Q: A tryptophan at the very end of the target chain marks one edge of this binding site. The target is a DUF469 domain-containing protein from Uliginosibacterium, possibly just one domain of it, and the binder is a 63-residue minibinder.

Target sequence: MTNRPVPSATWLHRLNPRQRKKLRVGEYRETGFELRLVFSEALDARAYMPVWEGLRACAREEGLMLVGLGGQLPLSETDAFVCSEGPGTVREEARQAVLDWLKTQVSVREVEAGPLKDAWYGW

Starting binder: MSERFARHLVSDLANFLYERGVISITDFIPRNRDEIVDEIMKSPRLHEIFRDLFQLRKRLARQ

The predicted pose of the binder on its target:
Amino acid sequence: MTNRPVPSATWLHRLNPRQRKKLRVGEYRETGFELRLVFSEALDARAYMPVWEGLRACAREEGLMLVGLGGQLPLSETDAFVCSEGPGTVREEARQAVLDWLKTQVSVREVEAGPLKDAWYGW
Amino acid sequence: MSERFARHLVSDLANFLYERGVISITDFIPRNRDEIVDEIMKSPRLHEIFRDLFQLRKRLARQ
């Protein structure tokens, strides 16, 4: 399996629908966005775990998954890539729901969300 | 694979292991993540392995 498809319309036109589905390109493209959190103060494990658990639960409810959310304790910031759990692109209402949930968290000072990008080939 | 995405995948693996009881909370956010990412960035083989793990994780998430 190639990690770097040729990013041209000519390449995509040569593929049949089964190939496009297998490679997750064209109409089967999957998307995600970068998410960065800055906390009001550096969090120890006890303070971080509710945010970690809550964010993952919120994302799951919206059909999203998170890749990341790491760093060293005490943790002053973290980041992740947020993408669709299944096939397809991230729904804007799902993205907004995650952002809205984070804004309710008193421990979170800043939330940065990047533009949608390819989940497989944008890396 | 970008360094940023490699960092995401290392953290995600740690989260996965924590959920399965393989590692404790003190290992949950690994101290040596940057060192592990550096090794991944040096190795095309490790790039492939981590891409495959991401693919597997997405398939499992659809359950």
């Amino acid at each position: 399996m190639t990690n770097r498809p040729v990013p041209s319309a000519t390449w995509l036109h040569r593929l049949n629908p089964r190939q496009r589905k297998k490679l997750r390109v064209g109409e089967y493209r999957e998307t995600g966005f970068e998410l960065r959190l800055v906390f009001s103060e550096a969090l120890d494990a006890r303070a971080y775990m509710p945010v970690w658990e809550g964010l993952r639960a919120c994302a799951r409810e919206e059909g999203l998954m998170l890749v990341g959310l790491g760093g060293q304790l005490p943790l002053s910031e973290t980041d992740a890539f947020v993408c669709s759990e299944g096939p397809g692109t991230v729904r804007e209402e799902a993205r907004q729901a995650v952002l809205d949930w984070l804004k309710t968290q008193v421990s979170v000072r800043e939330v940065e969300a990047g533009p949608l990008k390819d989940a497989w080939y944008g890396w | 694979m970008s360094e940023r995405f490699a960092r995401h995948l290392v953290s995600d693996l740690a989260n996965f292991l924590y959920e399965r009881g393989v590692i404790s909370i003190t290992d949950f956010i690994p101290r040596n993540r940057d060192e592990i990412v550096d090794e991944i960035m040096k190795s095309p083989r490790l790039h492939e392995i981590f891409r495959d793990l991401f693919q597997l994780r997405k398939r499992l998430a659809r359950q």

How do the two fit together?

A: The structures, and every verdict on whether an edit strengthens, weakens or maintains binding, come from computation rather than measurement. Binder helix 1 runs from that target tryptophan, W123, and the nearby F81, past V67 and G68, to W52. Helix 2 reaches the target's glycine-rich loop at G70 and G71. Helix 3 lies against target M65, C83 and W120.

Q: What does E19Q do in binder helix 1?

A: Predicted affinity stays about level, and the edit is not kept. Binder E19 rests against target W52 and forms a salt bridge with target R56. Glutamine keeps the W52 contact but gives up the charge pair, which suggests that this salt bridge adds little overall.

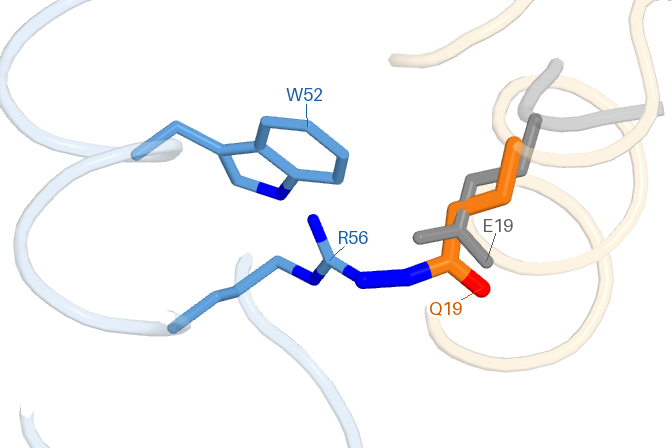
E19Q beside target W52 and R56, with the old side chain gray, the new one orange and target residues blue. Only one of the repeated predictions is pictured each time, with dashes for its possible hydrogen bonds; a bond that most other predictions lack is treated as absent in the text.

Q: And R62K, near the end of helix 3?

A: The calculation disfavors it. Binder R62 only grazes target E85, G86 and P87. Lysine preserves the positive charge, but this design has no reliable modelled placement, and such light contacts do not explain the loss.

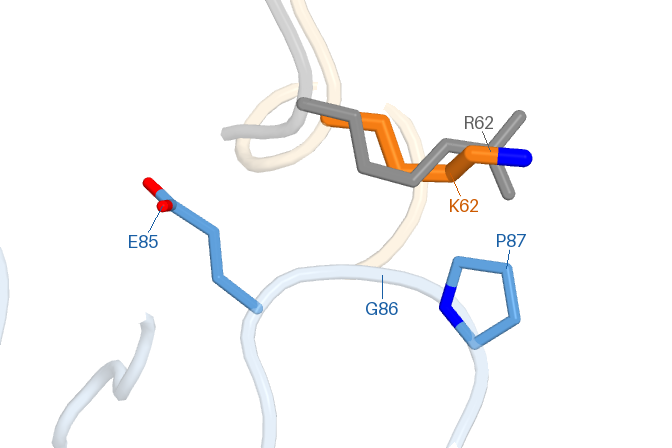
R62K near target E85, G86 and P87.

Q: How does L9Y fare in helix 1?

A: Predicted affinity falls sharply. Binder L9 makes only a glancing contact with target V67, and where the tyrosine would sit is uncertain. A larger side chain may fit poorly here, though the contacts alone do not account for so large a drop.

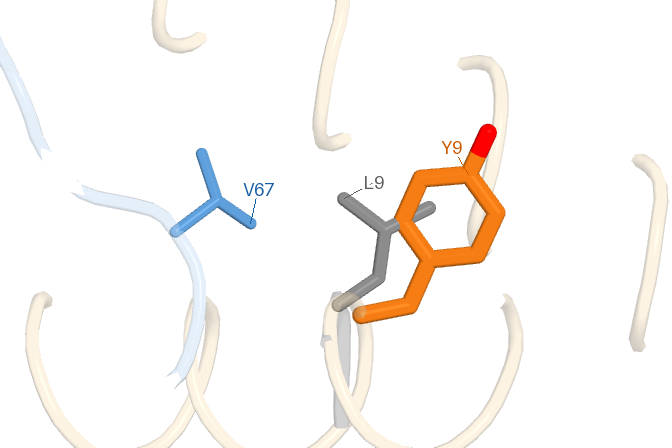
L9Y next to target V67.

Q: What about Y18H, farther along that helix?

A: It lowers predicted affinity. Binder Y18 lies against target M49 and W52. Histidine is smaller and more polar, so it may cover these hydrophobic side chains less well, but the model is too uncertain to show its contacts.

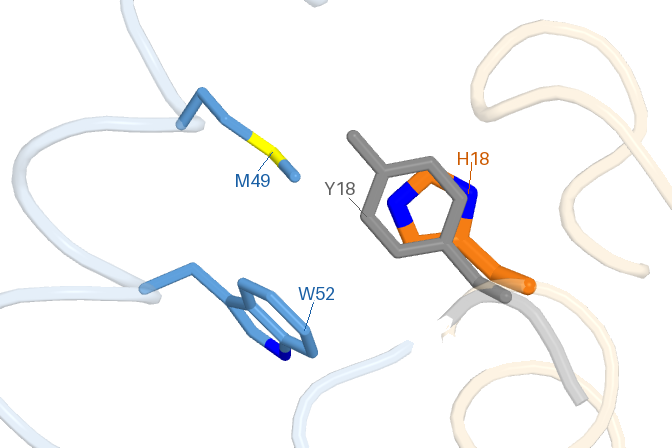
Y18H with target M49 and W52.

Q: What happens with H8Q in helix 1?

A: This design is strongly disfavored by the calculation. Binder H8 nestles among target E34, V67, D79, A80 and F81, hydrogen bonding to E34 and, backbone to backbone, to G68. No dependable structure emerges for glutamine. It can also form hydrogen bonds, so the likelier loss is the flat ring that fills this space.

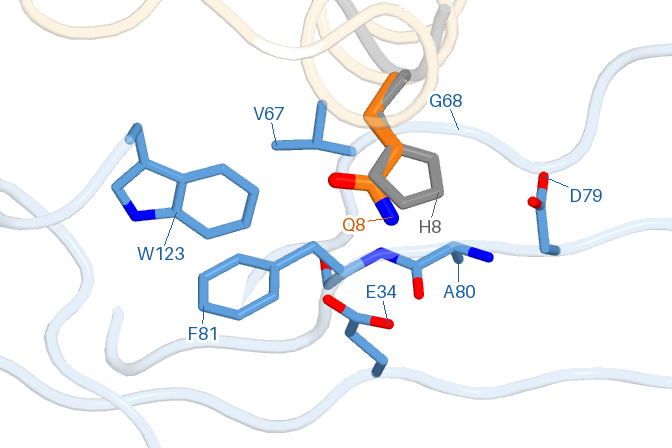
H8Q amid target E34, V67, G68, D79, A80, F81 and W123.

Q: How does A61E, in helix 3, compare with the best design so far?

A: Predicted affinity falls. Binder A61 sets its methyl group against target E85. The glutamate's position is unresolved, but it plausibly brings both extra bulk and a repelling negative charge toward that residue.

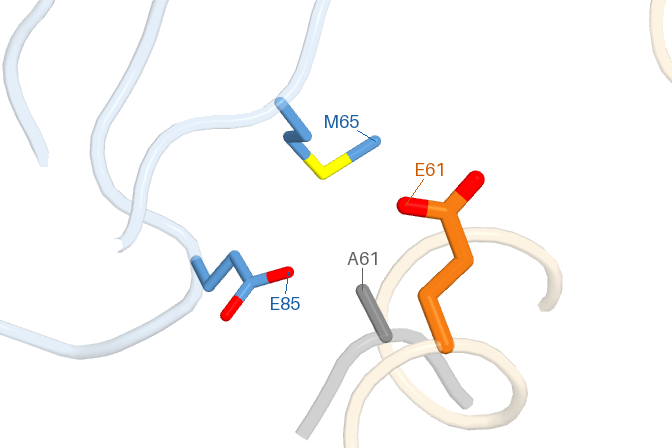
A61E beside target M65 and E85.

Q: And the shorter acid, A61D?

A: The calculation disfavors that too, again without a trustworthy arrangement. Shortening the side chain does not make an acid a good substitute for alanine against target E85. Since both acids are charged and larger than alanine, repulsion and crowding cannot be told apart.

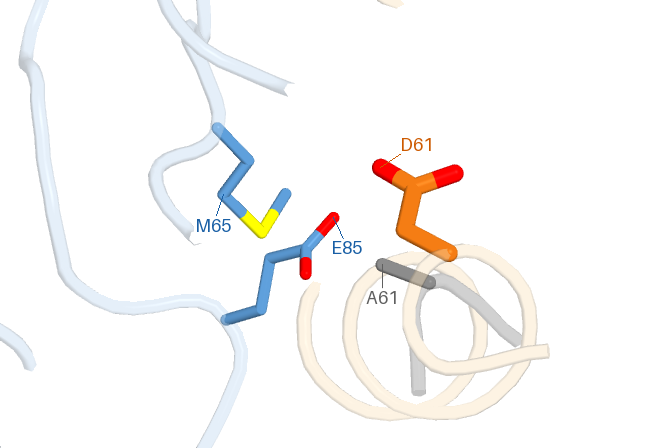
A61D beside target M65 and E85.

Q: What comes of F5Y, early in helix 1?

A: Predicted affinity goes down. Binder F5 sits in an aromatic cluster with target F81 and W123. Tyrosine adds only a hydroxyl, which may be costly to bury without a hydrogen-bonding partner, although its actual surroundings cannot be read from the model.

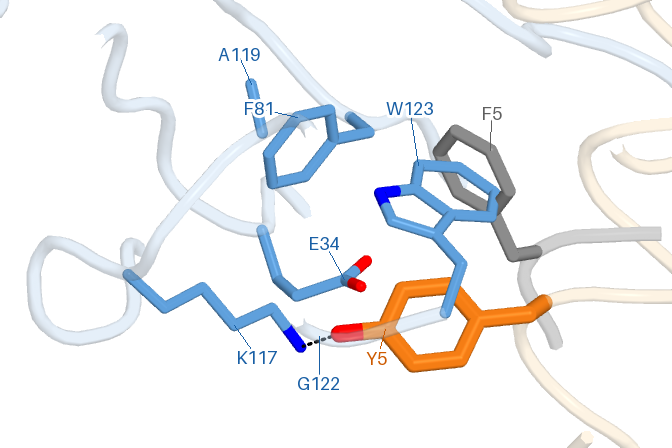
F5Y among target residues including F81, A119 and W123.

Q: What does R57F do in helix 3?

A: It brings a large fall in predicted affinity. Binder R57 lies close to the like-charged target R56, but it also leans on target M65 and hydrogen bonds to the backbone of L66. Phenylalanine, which is not placed with confidence, removes the charge but has no side-chain donor. The arginine's contacts probably outweigh any repulsion.

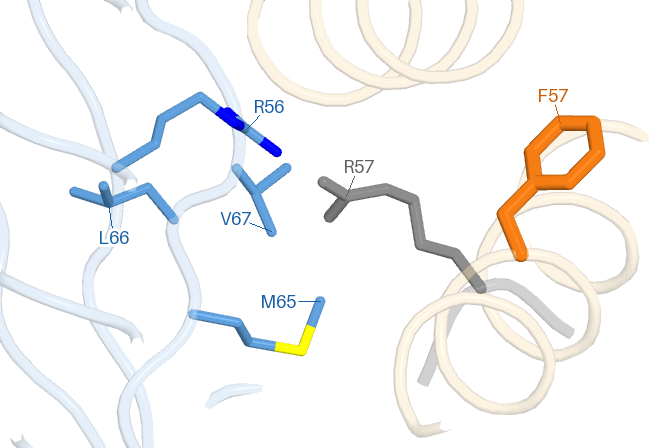
R57F with target R56, M65, L66 and V67.

Q: And F54G, a turn earlier?

A: The calculation heavily disfavors it. Binder F54 fills a hydrophobic patch formed by target V67, C83 and W120. The new complex is poorly defined, but glycine has no side chain to cover that patch and also tends to destabilize helices. Either could contribute.

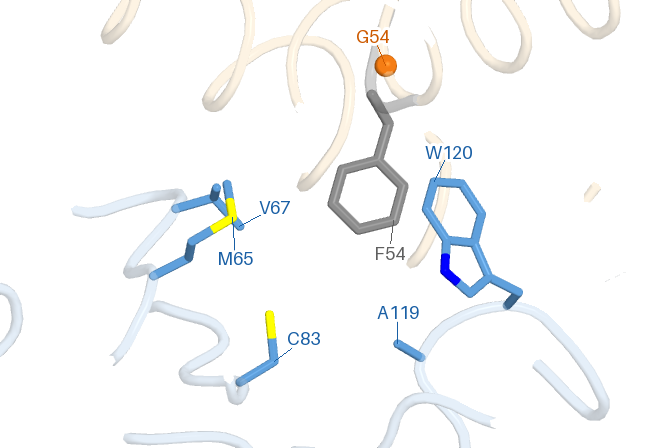
F54G facing target M65, V67, C83, A119 and W120.

Q: Back in helix 1, how does L9W do?

A: Predicted affinity drops. Tryptophan presses against target V67, which leucine only brushed. Elsewhere, binder F54 trades target V67 for A119 and binder R4 loses target E34, while binder H8 gains target W123. The bulky ring may be shifting its neighbors, so a closer local contact need not improve the whole interface.

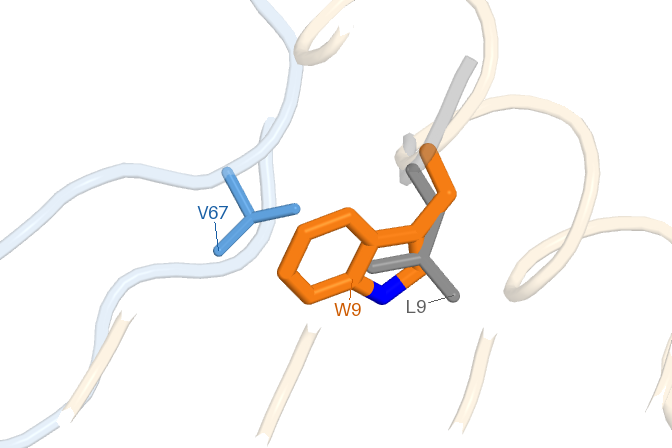
L9W next to target V67.

Q: What about F54M in helix 3?

A: Predicted affinity falls steeply. Methionine is hydrophobic and comfortable in a helix, yet no clear binding geometry is found for it. Together with the glycine design, this suggests that target V67, C83 and W120 call for the broad, rigid ring of phenylalanine.

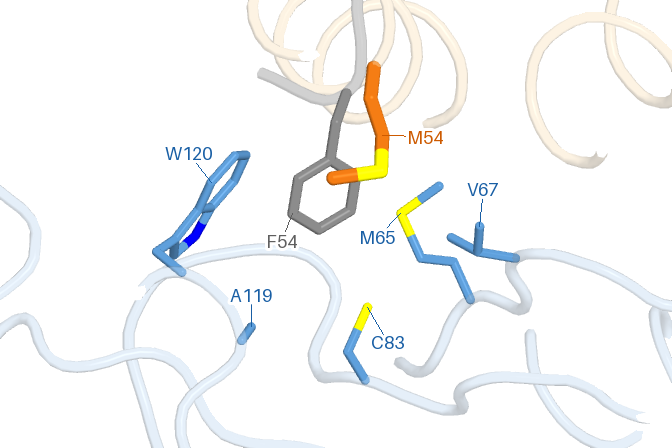
F54M facing target M65, V67, C83, A119 and W120.

Q: How does R33W turn out in helix 2?

A: It is disfavored by the calculation. Binder R33 just skims target G70 and G71, and the tryptophan cannot be located reliably. These contacts leave the reason open.

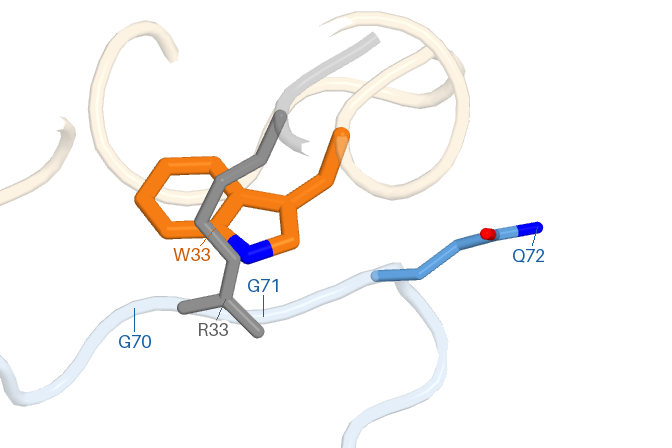
R33W near target G70, G71 and Q72.

Q: What is the result of R57Y in helix 3?

A: Predicted affinity is much lower, and the modelled placement is doubtful. Tyrosine can donate a hydrogen bond, but apparently cannot stand in for arginine along target M65 and the L66 backbone. Both aromatic replacements point to a need for a long, flexible side chain with a donor at its tip.

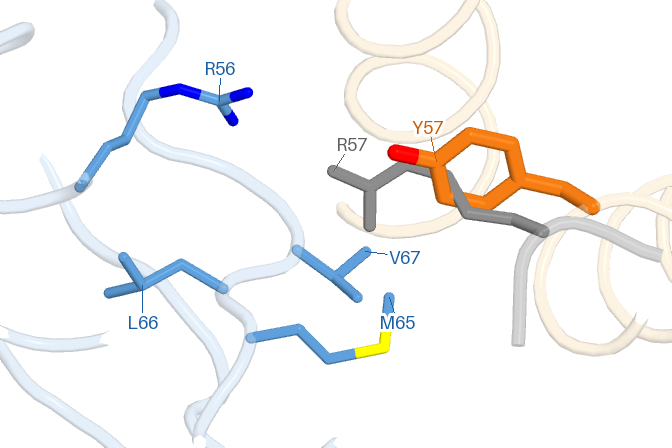
R57Y with target R56, M65, L66 and V67.

Q: And H8F in helix 1?

A: Predicted affinity rises, and this replaces the starting sequence as the best design so far. Phenylalanine keeps histidine's packing against target E34, V67, D79, A80 and F81 and extends it to W123, which binder S2 now touches too. The hydrogen bonds to target E34 and G68 disappear. Set beside H8Q, this implies that a ring filling the pocket matters more than polar bonding.

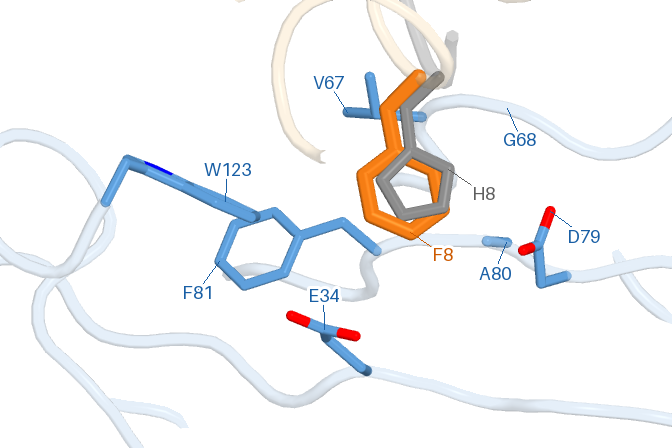
H8F amid target E34, V67, G68, D79, A80, F81 and W123.

Q: With H8F carried forward, what does P30N do in helix 2?

A: The calculation favors it, making it the best design so far. Binder P30 hardly reaches target G71 and Q72, whereas asparagine settles against G71. Binder D12 gains a hydrogen bond to the target G68 backbone, and binder F54 and A61 pick up target A119 and M65, respectively. In exchange, binder Y18 leaves target M49 and W52, and binder I25 leaves M49. Removing the rigid proline may let the binder reseat itself.

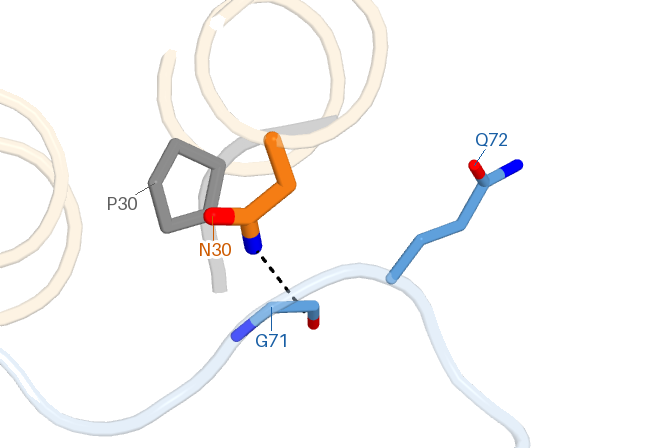
P30N beside target G71 and Q72.

Q: On top of both edits, how does L9V fare in helix 1?

A: Predicted affinity declines, so leucine stays. Valine grazes target V67 just as leucine does, and binder Q55 even gains a hydrogen bond to target R24, so the contacts do not explain the result. With tyrosine and tryptophan also disfavored, leucine may simply suit the binder's own helix and packing.

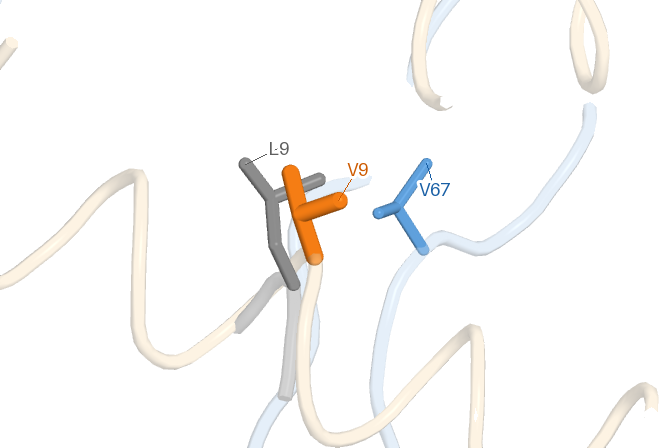
L9V next to target V67.

Q: And S11V in the same helix, again made from the best design so far?

A: The calculation disfavors it by a wide margin. Binder S11 sits against target G68, and valine touches both G68 and G70, while binder F54 loses target A119. Despite the added local contact, a branched, nonpolar side chain may be a poor match for the exposed backbone of this loop. Valine is also a weak helix former.

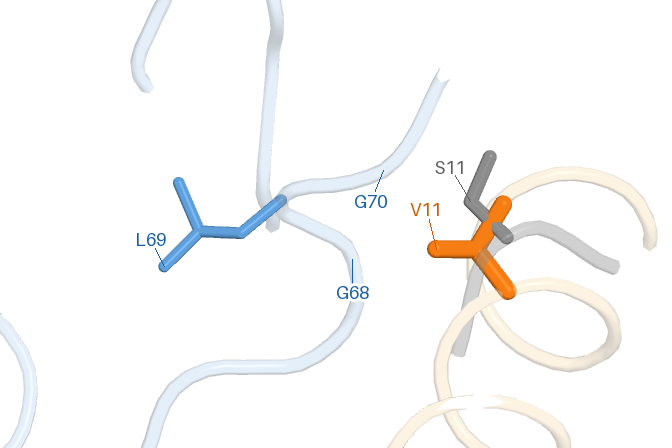
S11V against target G68, L69 and G70.

Q: Which design comes out best overall?

A: The one carrying H8F and P30N. Its predicted affinity is far above that of the start, and its interface is modelled with confidence.

Final binder: MSERFARFLVSDLANFLYERGVISITDFINRNRDEIVDEIMKSPRLHEIFRDLFQLRKRLARQ

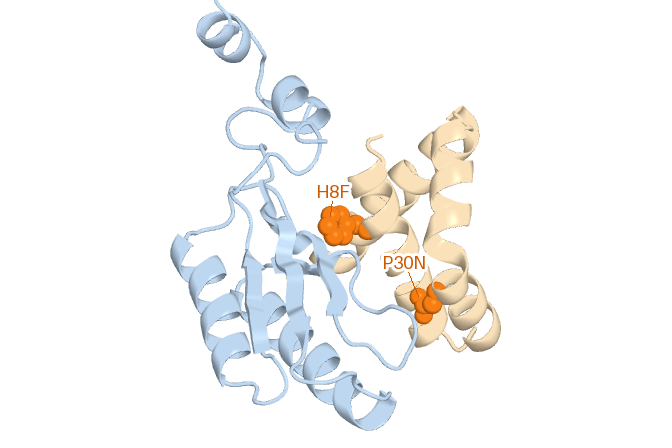
The final complex, with the target pale blue, the binder pale orange and the side chains changed by H8F and P30N as orange spheres.

Q: So what does this target want from a binder?

A: The predictions favor phenylalanines at two hydrophobic patches. Binder F8 fits against target A80, F81 and W123, with binder F5 alongside on W123, while binder F54 covers target V67, C83, A119 and W120. Glutamine at binder position 8, tyrosine at 5, and methionine or glycine at 54 are all disfavored.

Around those rings, the favored design hydrogen bonds to the target's backbone: binder D12 and N15 to G68, binder R57 to L66, and binder K58 to S84, with K58 also pairing with target E30. Of these binder residues, only R57 is probed by edits, and both aromatic replacements cost a great deal of predicted affinity.

Along the glycine-rich loop, the calculation prefers serine over valine at binder position 11 and asparagine over proline at 30. It also favors keeping binder L9, Y18, R33 and R62 over the replacements tried, and avoiding acids at position 61, next to target E85. The charge on binder E19, by contrast, appears dispensable.